Client: How does a nanobody grip a surface where greasy helical side chains lie among polar groups and exposed backbone? My target is an Spx/MgsR family transcriptional regulator from Gammaproteobacteria.

Target sequence: MQSFLYGIPNCDTVRKARTWLEQAQIPYTFYDIRTQGLSADLIQTWIALFGWQALVNKRSTTWRQLTDAQKADLNEQTLIPLLIEYPTLLKRPLYQDTQGGLLGFQAQQWQAYFANHQEKHPSI

Starting nanobody: QVQLQESGGGLVQPGGSLRLSCAASGFTYNNAIMSWVRQAPGEGREWVSRILVGLGLTYYADSVKGRFTIARDNVKNTLYLLMDSLKSDDTAVYYCARTTFDPESGTWSTYWGQGTQVTVSS

A model of the two together, with the target as the first chain:
């Protein structure tokens, strides 16, 4: 199964993550969430992986524009249509592979993730 | 507090079947990756099967596809590995593992069971 990096290409944290992956020689496919959009199936997978609360970018302009009623009504069902309509509400970057994934770029967390991941992946 | 306890291992002849169980407690079963991982003598750990519990999506290593089935019982909070057509190469300690994402630290944590021995010998 292929690995994917989801984000917006000109976002600083996404650029940092791409540079880090390339320097670490970790293959990935980039997915531009703004131009290609998000599907309910993909979001449901992320909710099952990370939990719905982790997916929300509370520092985004989109989050600040939500009403208090919309924020209070958020759950794993109501988040899906919001992310489809407003992809920038997604915490970025989102990295996903066959073992799990990462949300937001922090080099120490990414180093730890891939160190554990490589030791556990079976060799055939 | 997360607790995982495997059972159901034992000695079986080639071509035989076993069902491994992993009783789980201390967590919400809906948002975890549950895995079976095995370790043969003198070898590293090899993942066998995985389930994304929230959606019921299952994955298998090529070495066990068509012979092993991962399943869960929501009522008992128990994960199973149904092993059919066992081969001598399947001899290993089988571990149940639970992997979850911590949104505060942005990291994954894995809790391991103690393991159950499966021996396939004529």
């Amino acid at each position: 199964m292929q690995s994917f990096l989801y984000g917006i290409p000109n976002c600083d944290t996404v650029r940092k993550a791409r540079t880090w992956l390339e320097q670490a020689q970790i293959p990935y496919t980039f997915y531009d969430i703004r131009t290609q959009g998000l599907s309910a199936d993909l979001i449901q997978t992320w909710i099952a992986l990370f939990g719905w609360q982790a997916l929300v970018n509370k520092r985004s302009t989109t989050w600040r524009q939500l009403t208090d009623a919309q924020k209070a009504d958020l759950n794993e069902q109501t988040l899906i249509p919001l992310l489809i309509e407003y992809p920038t509400l997604l915490k970025r970057p989102l990295y996903q592979d066959t073992q799990g994934g990462l949300l937001g770029f922090q080099a120490q967390q990414w180093q730890a993730y891939f160190a554990n991941h490589q030791e556990k992946h079976p060799s055939i | 507090q997360v607790q995982l306890q495997e059972s159901g291992g034992g000695l079986v002849q080639p071509g035989g079947s076993l069902r491994l169980s992993c009783a789980a407690s201390g967590f919400t079963y809906n948002n975890a990756i549950m895995s079976w991982v095995r370790q043969a003598p003198g070898e590293g750990r090899e993942w066998v099967s995985r389930i994304l519990v929230g959606l019921g999506l299952t994955y298998y290593a090529d070495s066990v596809k068509g012979r092993f089935t991962i399943a869960r019982d929501n009522v008992k909070n128990t994960l199973y590995l149904l092993m059919d057509s066992l081969k001598s190469d399947d001899t290993a300690v089988y571990y149940c593992a639970r992997t979850t994402f911590d949104p505060e630290s942005g990291t994954w944590s894995t809790y391991w069971g103690q393991g159950t021995q499966v021996t396939v010998s004529s």

Consultant: It has to bury the nonpolar parts while compensating polar groups for the water they lose. All structures and outcomes here come from computed models of the complex, not from measurements. Numbering runs sequentially along each chain, without an antibody scheme.

Client: Start with Y29S in CDR1. Would you estimate that it improves, impairs or maintains binding?

Consultant: It likely improves it. Neither tyrosine nor serine keeps a steady hold on the target, and binder R50 loses its hydrogen bond to the backbone of target T98, so the contacts don't explain the gain. Y29S becomes the baseline.

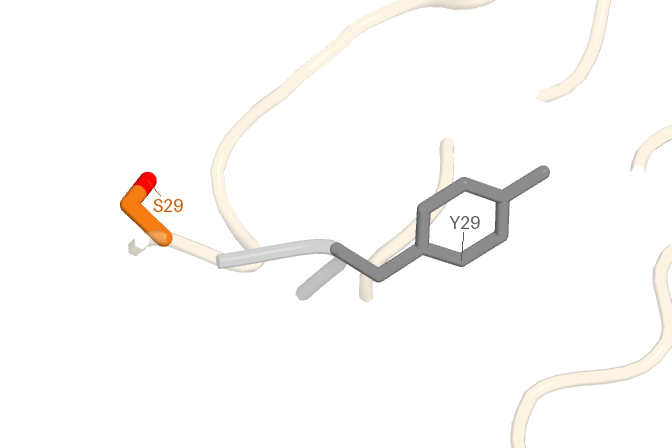
Y29S, with the old binder laid onto the new pose, shows the old side chain in gray and the new in orange, while target residues, blue in close-ups, are too distant to appear. Throughout, dashed lines are the polar contacts of just the one model drawn; a bond that most other predictions lack is treated as absent in the text.

Client: How would you tag T107I in CDR3: better, worse or tie?

Consultant: A predicted tie. Threonine only grazes target Q109 and isoleucine finds no lasting partner, so little seems to be at stake. The baseline keeps threonine.

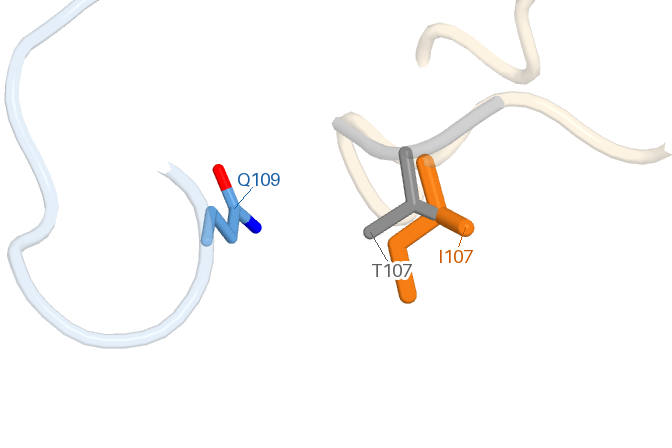
T107I is shown with target Q109.

Client: Does G54F in CDR2 raise, lower or preserve binding?

Consultant: It lowers predicted binding sharply. The glycine just brushes target A48, and with phenylalanine the complex cannot be modelled reliably. There may be no room for a ring so near the helix.

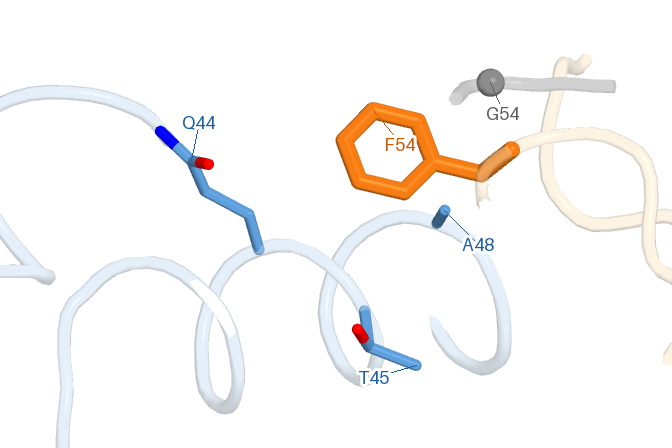
G54F is shown with target Q44, T45 and A48.

Client: Does N31I in CDR1 do anything to binding at all?

Consultant: Yes, it is expected to weaken it greatly. Asparagine rests against target A48, F50 and G51, where a helix ends, while the isoleucine variant has no dependable placement. Helix ends expose backbone carbonyls, which plausibly suit an amide better than a branched hydrocarbon.

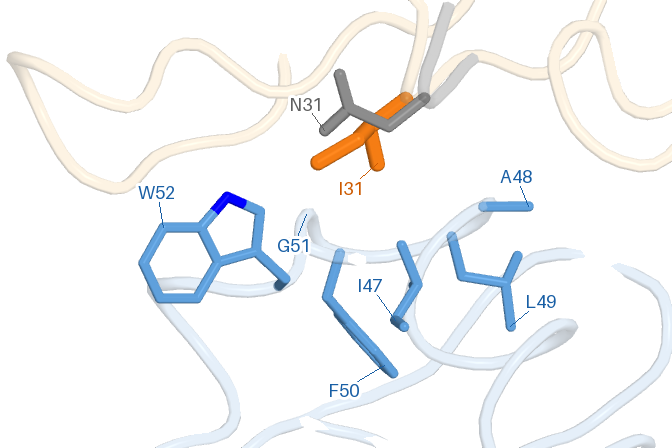
N31I is laid onto the earlier pose beside target I47 through W52.

Client: What is your estimate for A32F, next door?

Consultant: It likely impairs binding severely. Alanine sits at the fringe of target A48, and phenylalanine leaves the binding mode uncertain. I infer that the larger side chain crowds the loop or the facing helix.

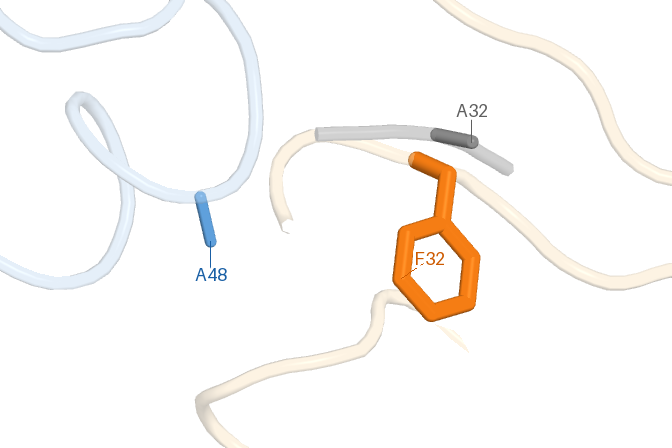
A32F is shown with target A48.

Client: Is W108K in CDR3 better, worse or a tie?

Consultant: Far worse, by prediction. Tryptophan lies against target L49, F50, G100, G101 and Y113, and hydrogen-bonds to the backbone of that G101. Lysine yields no trustworthy complex, probably because a flexible, charged chain cannot replace a broad ring on this largely nonpolar patch.

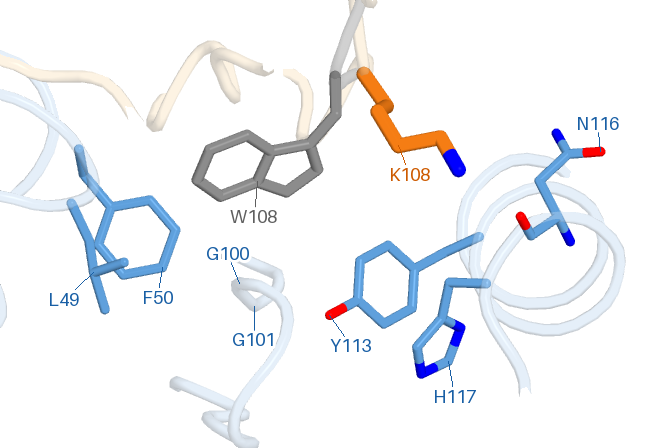
W108K is laid onto the earlier pose among target residues including L49, F50, G100, G101 and Y113.

Client: Which way, if any, does Y59L in CDR2 move binding?

Consultant: Steeply down in the models. Tyrosine leans on target T98, whereas the leucine variant cannot be placed with confidence. Leucine may lack the reach and flat face that this contact needs.

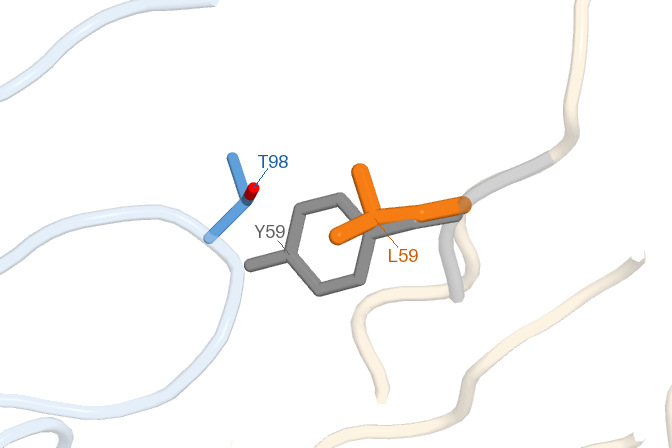
Y59L is laid onto the earlier pose beside target T98.

Client: Does A32K make any difference?

Consultant: Yes, computed binding is much weaker. Lysine skims target A48 just as alanine does, but the nanobody shifts, and a new backbone hydrogen bond from binder G106 to target Q109 fails to compensate. Taken with the phenylalanine trial, this suggests that position 32 needs to stay small.

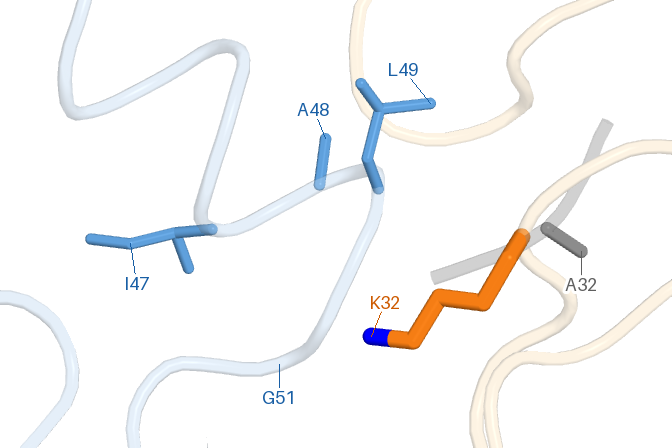
A32K is shown with target I47, A48, L49 and G51.

Client: Would G54Y improve, impair or maintain binding?

Consultant: It likely impairs it badly. Glycine's slight contact with target A48 gives way to an unreliable complex, as with phenylalanine. Either both rings are too bulky or the loop depends on glycine's backbone freedom; these trials cannot separate the two.

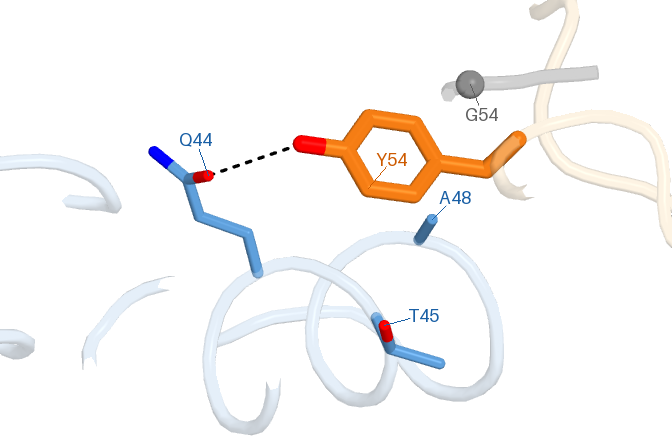
G54Y is shown with target Q44, T45 and A48.

Client: What tag goes on F101R in CDR3?

Consultant: Worse, by a wide predicted margin. Phenylalanine nestles against target F50 and L103, and arginine gives no credible arrangement. Burying a charge against those hydrophobic residues is probably costly.

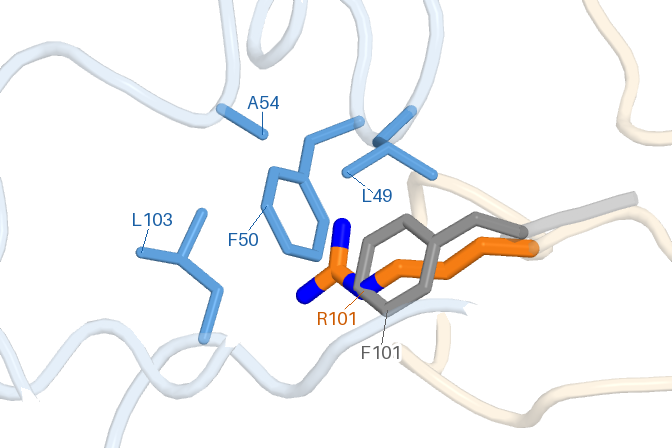
F101R is shown with target L49, F50, A54 and L103.

Client: And does F101T raise, lower or preserve binding?

Consultant: It lowers expected binding greatly, with no dependable complex. Threonine is uncharged, but it is partly polar and presumably too short to cover target F50 and L103 as the ring does.

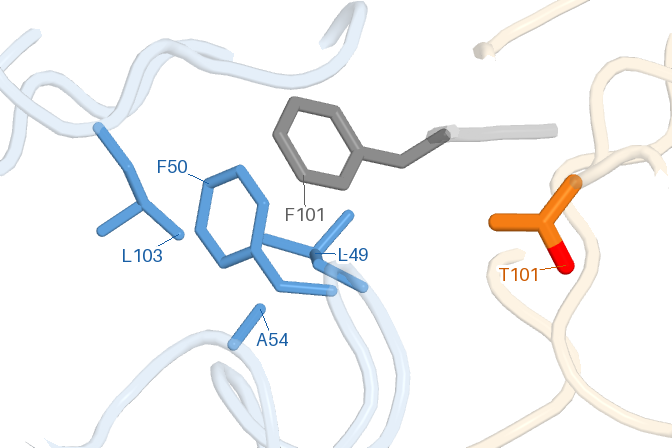
F101T is laid onto the earlier pose beside target L49, F50, A54 and L103.

Client: Does F101M have any effect?

Consultant: Yes, a large predicted weakening. Methionine is hydrophobic, yet it produces no convincing fit to replace the ring's contacts with target F50 and L103. Greasiness alone appears insufficient.

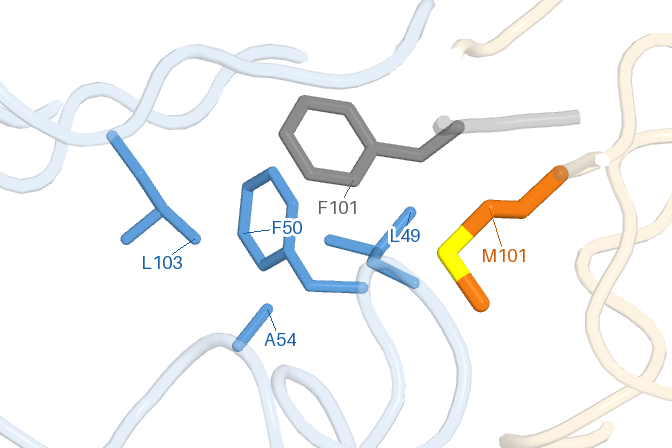
F101M is overlaid on the earlier pose with target L49, F50, A54 and L103.

Client: What do you estimate for F101H?

Consultant: It likely impairs binding heavily, and the placement is again uncertain. Histidine offers target F50 and L103 a smaller, more polar ring. Together, these substitutions suggest that phenylalanine's size, flatness and nonpolar character all matter. The baseline still carries only Y29S.

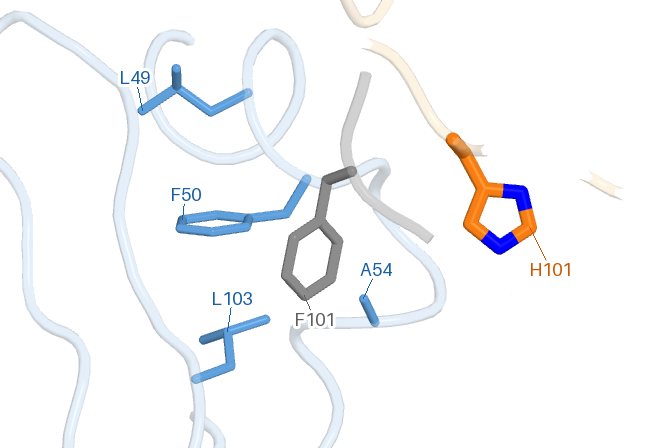
F101H is laid onto the earlier pose near target L49, F50, A54 and L103.

Client: Better, worse or tie for L55N in CDR2?

Consultant: Far better, in the prediction. Leucine lies across target Q44, T45 and A48, while asparagine hydrogen-bonds to that T45. This stretch of helix is fairly polar, so an amide plausibly satisfies a group that leucine merely covers. The baseline is now Y29S/L55N.

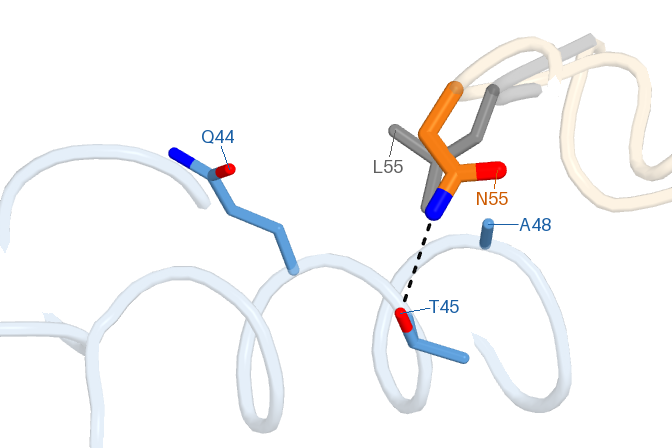
L55N is shown with target Q44, T45 and A48.

Client: On that baseline, does Y59G raise, lower or preserve binding?

Consultant: It lowers modelled binding. Glycine gives up tyrosine's contact with target T98, and binder R50 also loses touch with target Q99. With leucine failing too, the tyrosine seems to support this side of the interface. The baselines differ, though, so the two replacements cannot be ranked directly.

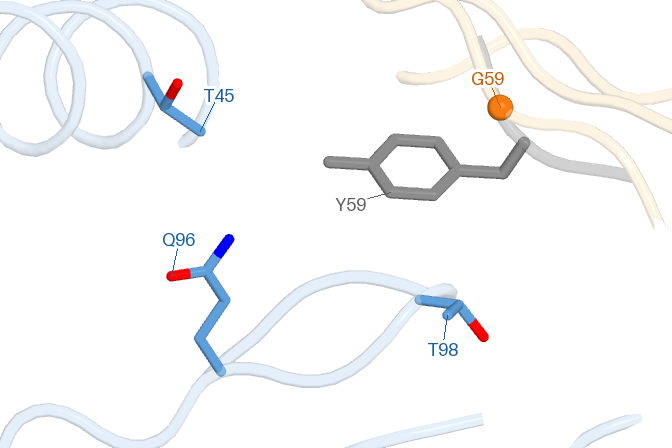
Y59G is shown with target T45, Q96 and T98.

Client: Does G106L in CDR3 do anything to binding?

Consultant: Yes, it is predicted to strengthen it. Glycine has only glancing contact with target L102 and Q109, whereas the leucine residue hydrogen-bonds to that Q109 through its own backbone. The side chain may therefore help indirectly, by favoring a suitable loop shape. This substitution joins the baseline.

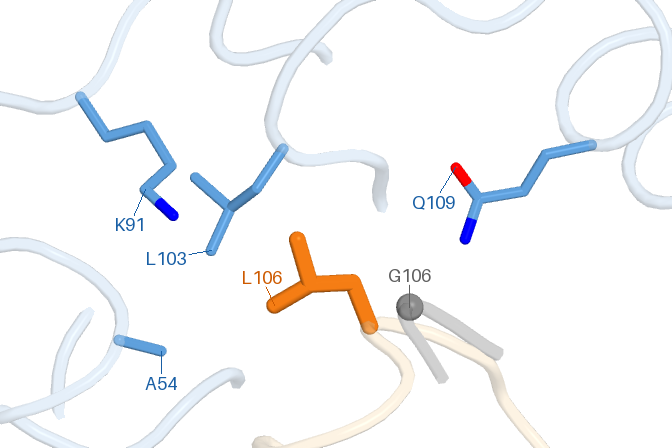
G106L is shown with target A54, K91, L103 and Q109.

Client: Which variant ranks highest overall?

Consultant: Y29S/L55N/G106L, which has a confidently modelled interface and far better predicted binding than the start.

Its sequence: QVQLQESGGGLVQPGGSLRLSCAASGFTSNNAIMSWVRQAPGEGREWVSRILVGNGLTYYADSVKGRFTIARDNVKNTLYLLMDSLKSDDTAVYYCARTTFDPESLTWSTYWGQGTQVTVSS

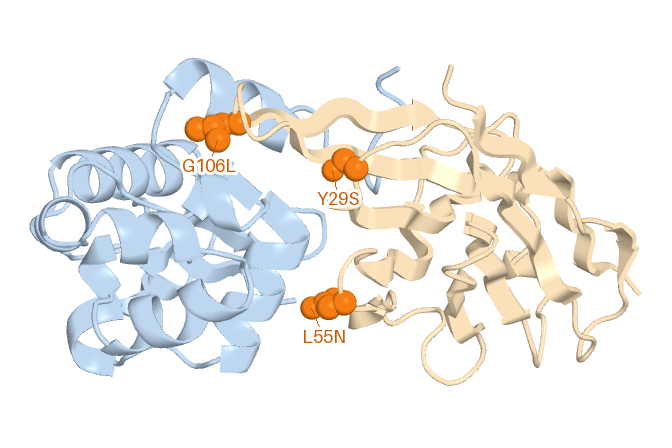
The whole final complex has the target in pale blue and the binder in pale orange, with the Y29S/L55N/G106L side chains as orange spheres.

Client: So what does this target want from a binder?

Consultant: The predictions favor an aromatic center with polar partners around it. Binder F101 meets target F50, while binder W108 covers target L49, F50, G100 and Y113 and bonds to the backbone of target G101. Binder I33 and L52 add nonpolar contact with target L49, although no trial tests them.

Along the helix, the models favor amides: binder N31 bonds to the backbone of target I47 and A48, and binder N55 to target T45. They also favor the binder's Y59 against target T98 and its L106, whose backbone joins that of binder S105 in bonding to target Q109. Serine is preferred to tyrosine at binder position 29, for no evident reason. Binder R50 forms a salt bridge with target E119, but its contribution is untested.

In the binder, the predictions argue against bulky side chains at 32 and 54, against isoleucine at 31 or leucine at 55 in place of an amide, and against trading the aromatics at 59, 101 and 108 for smaller, more flexible or charged residues.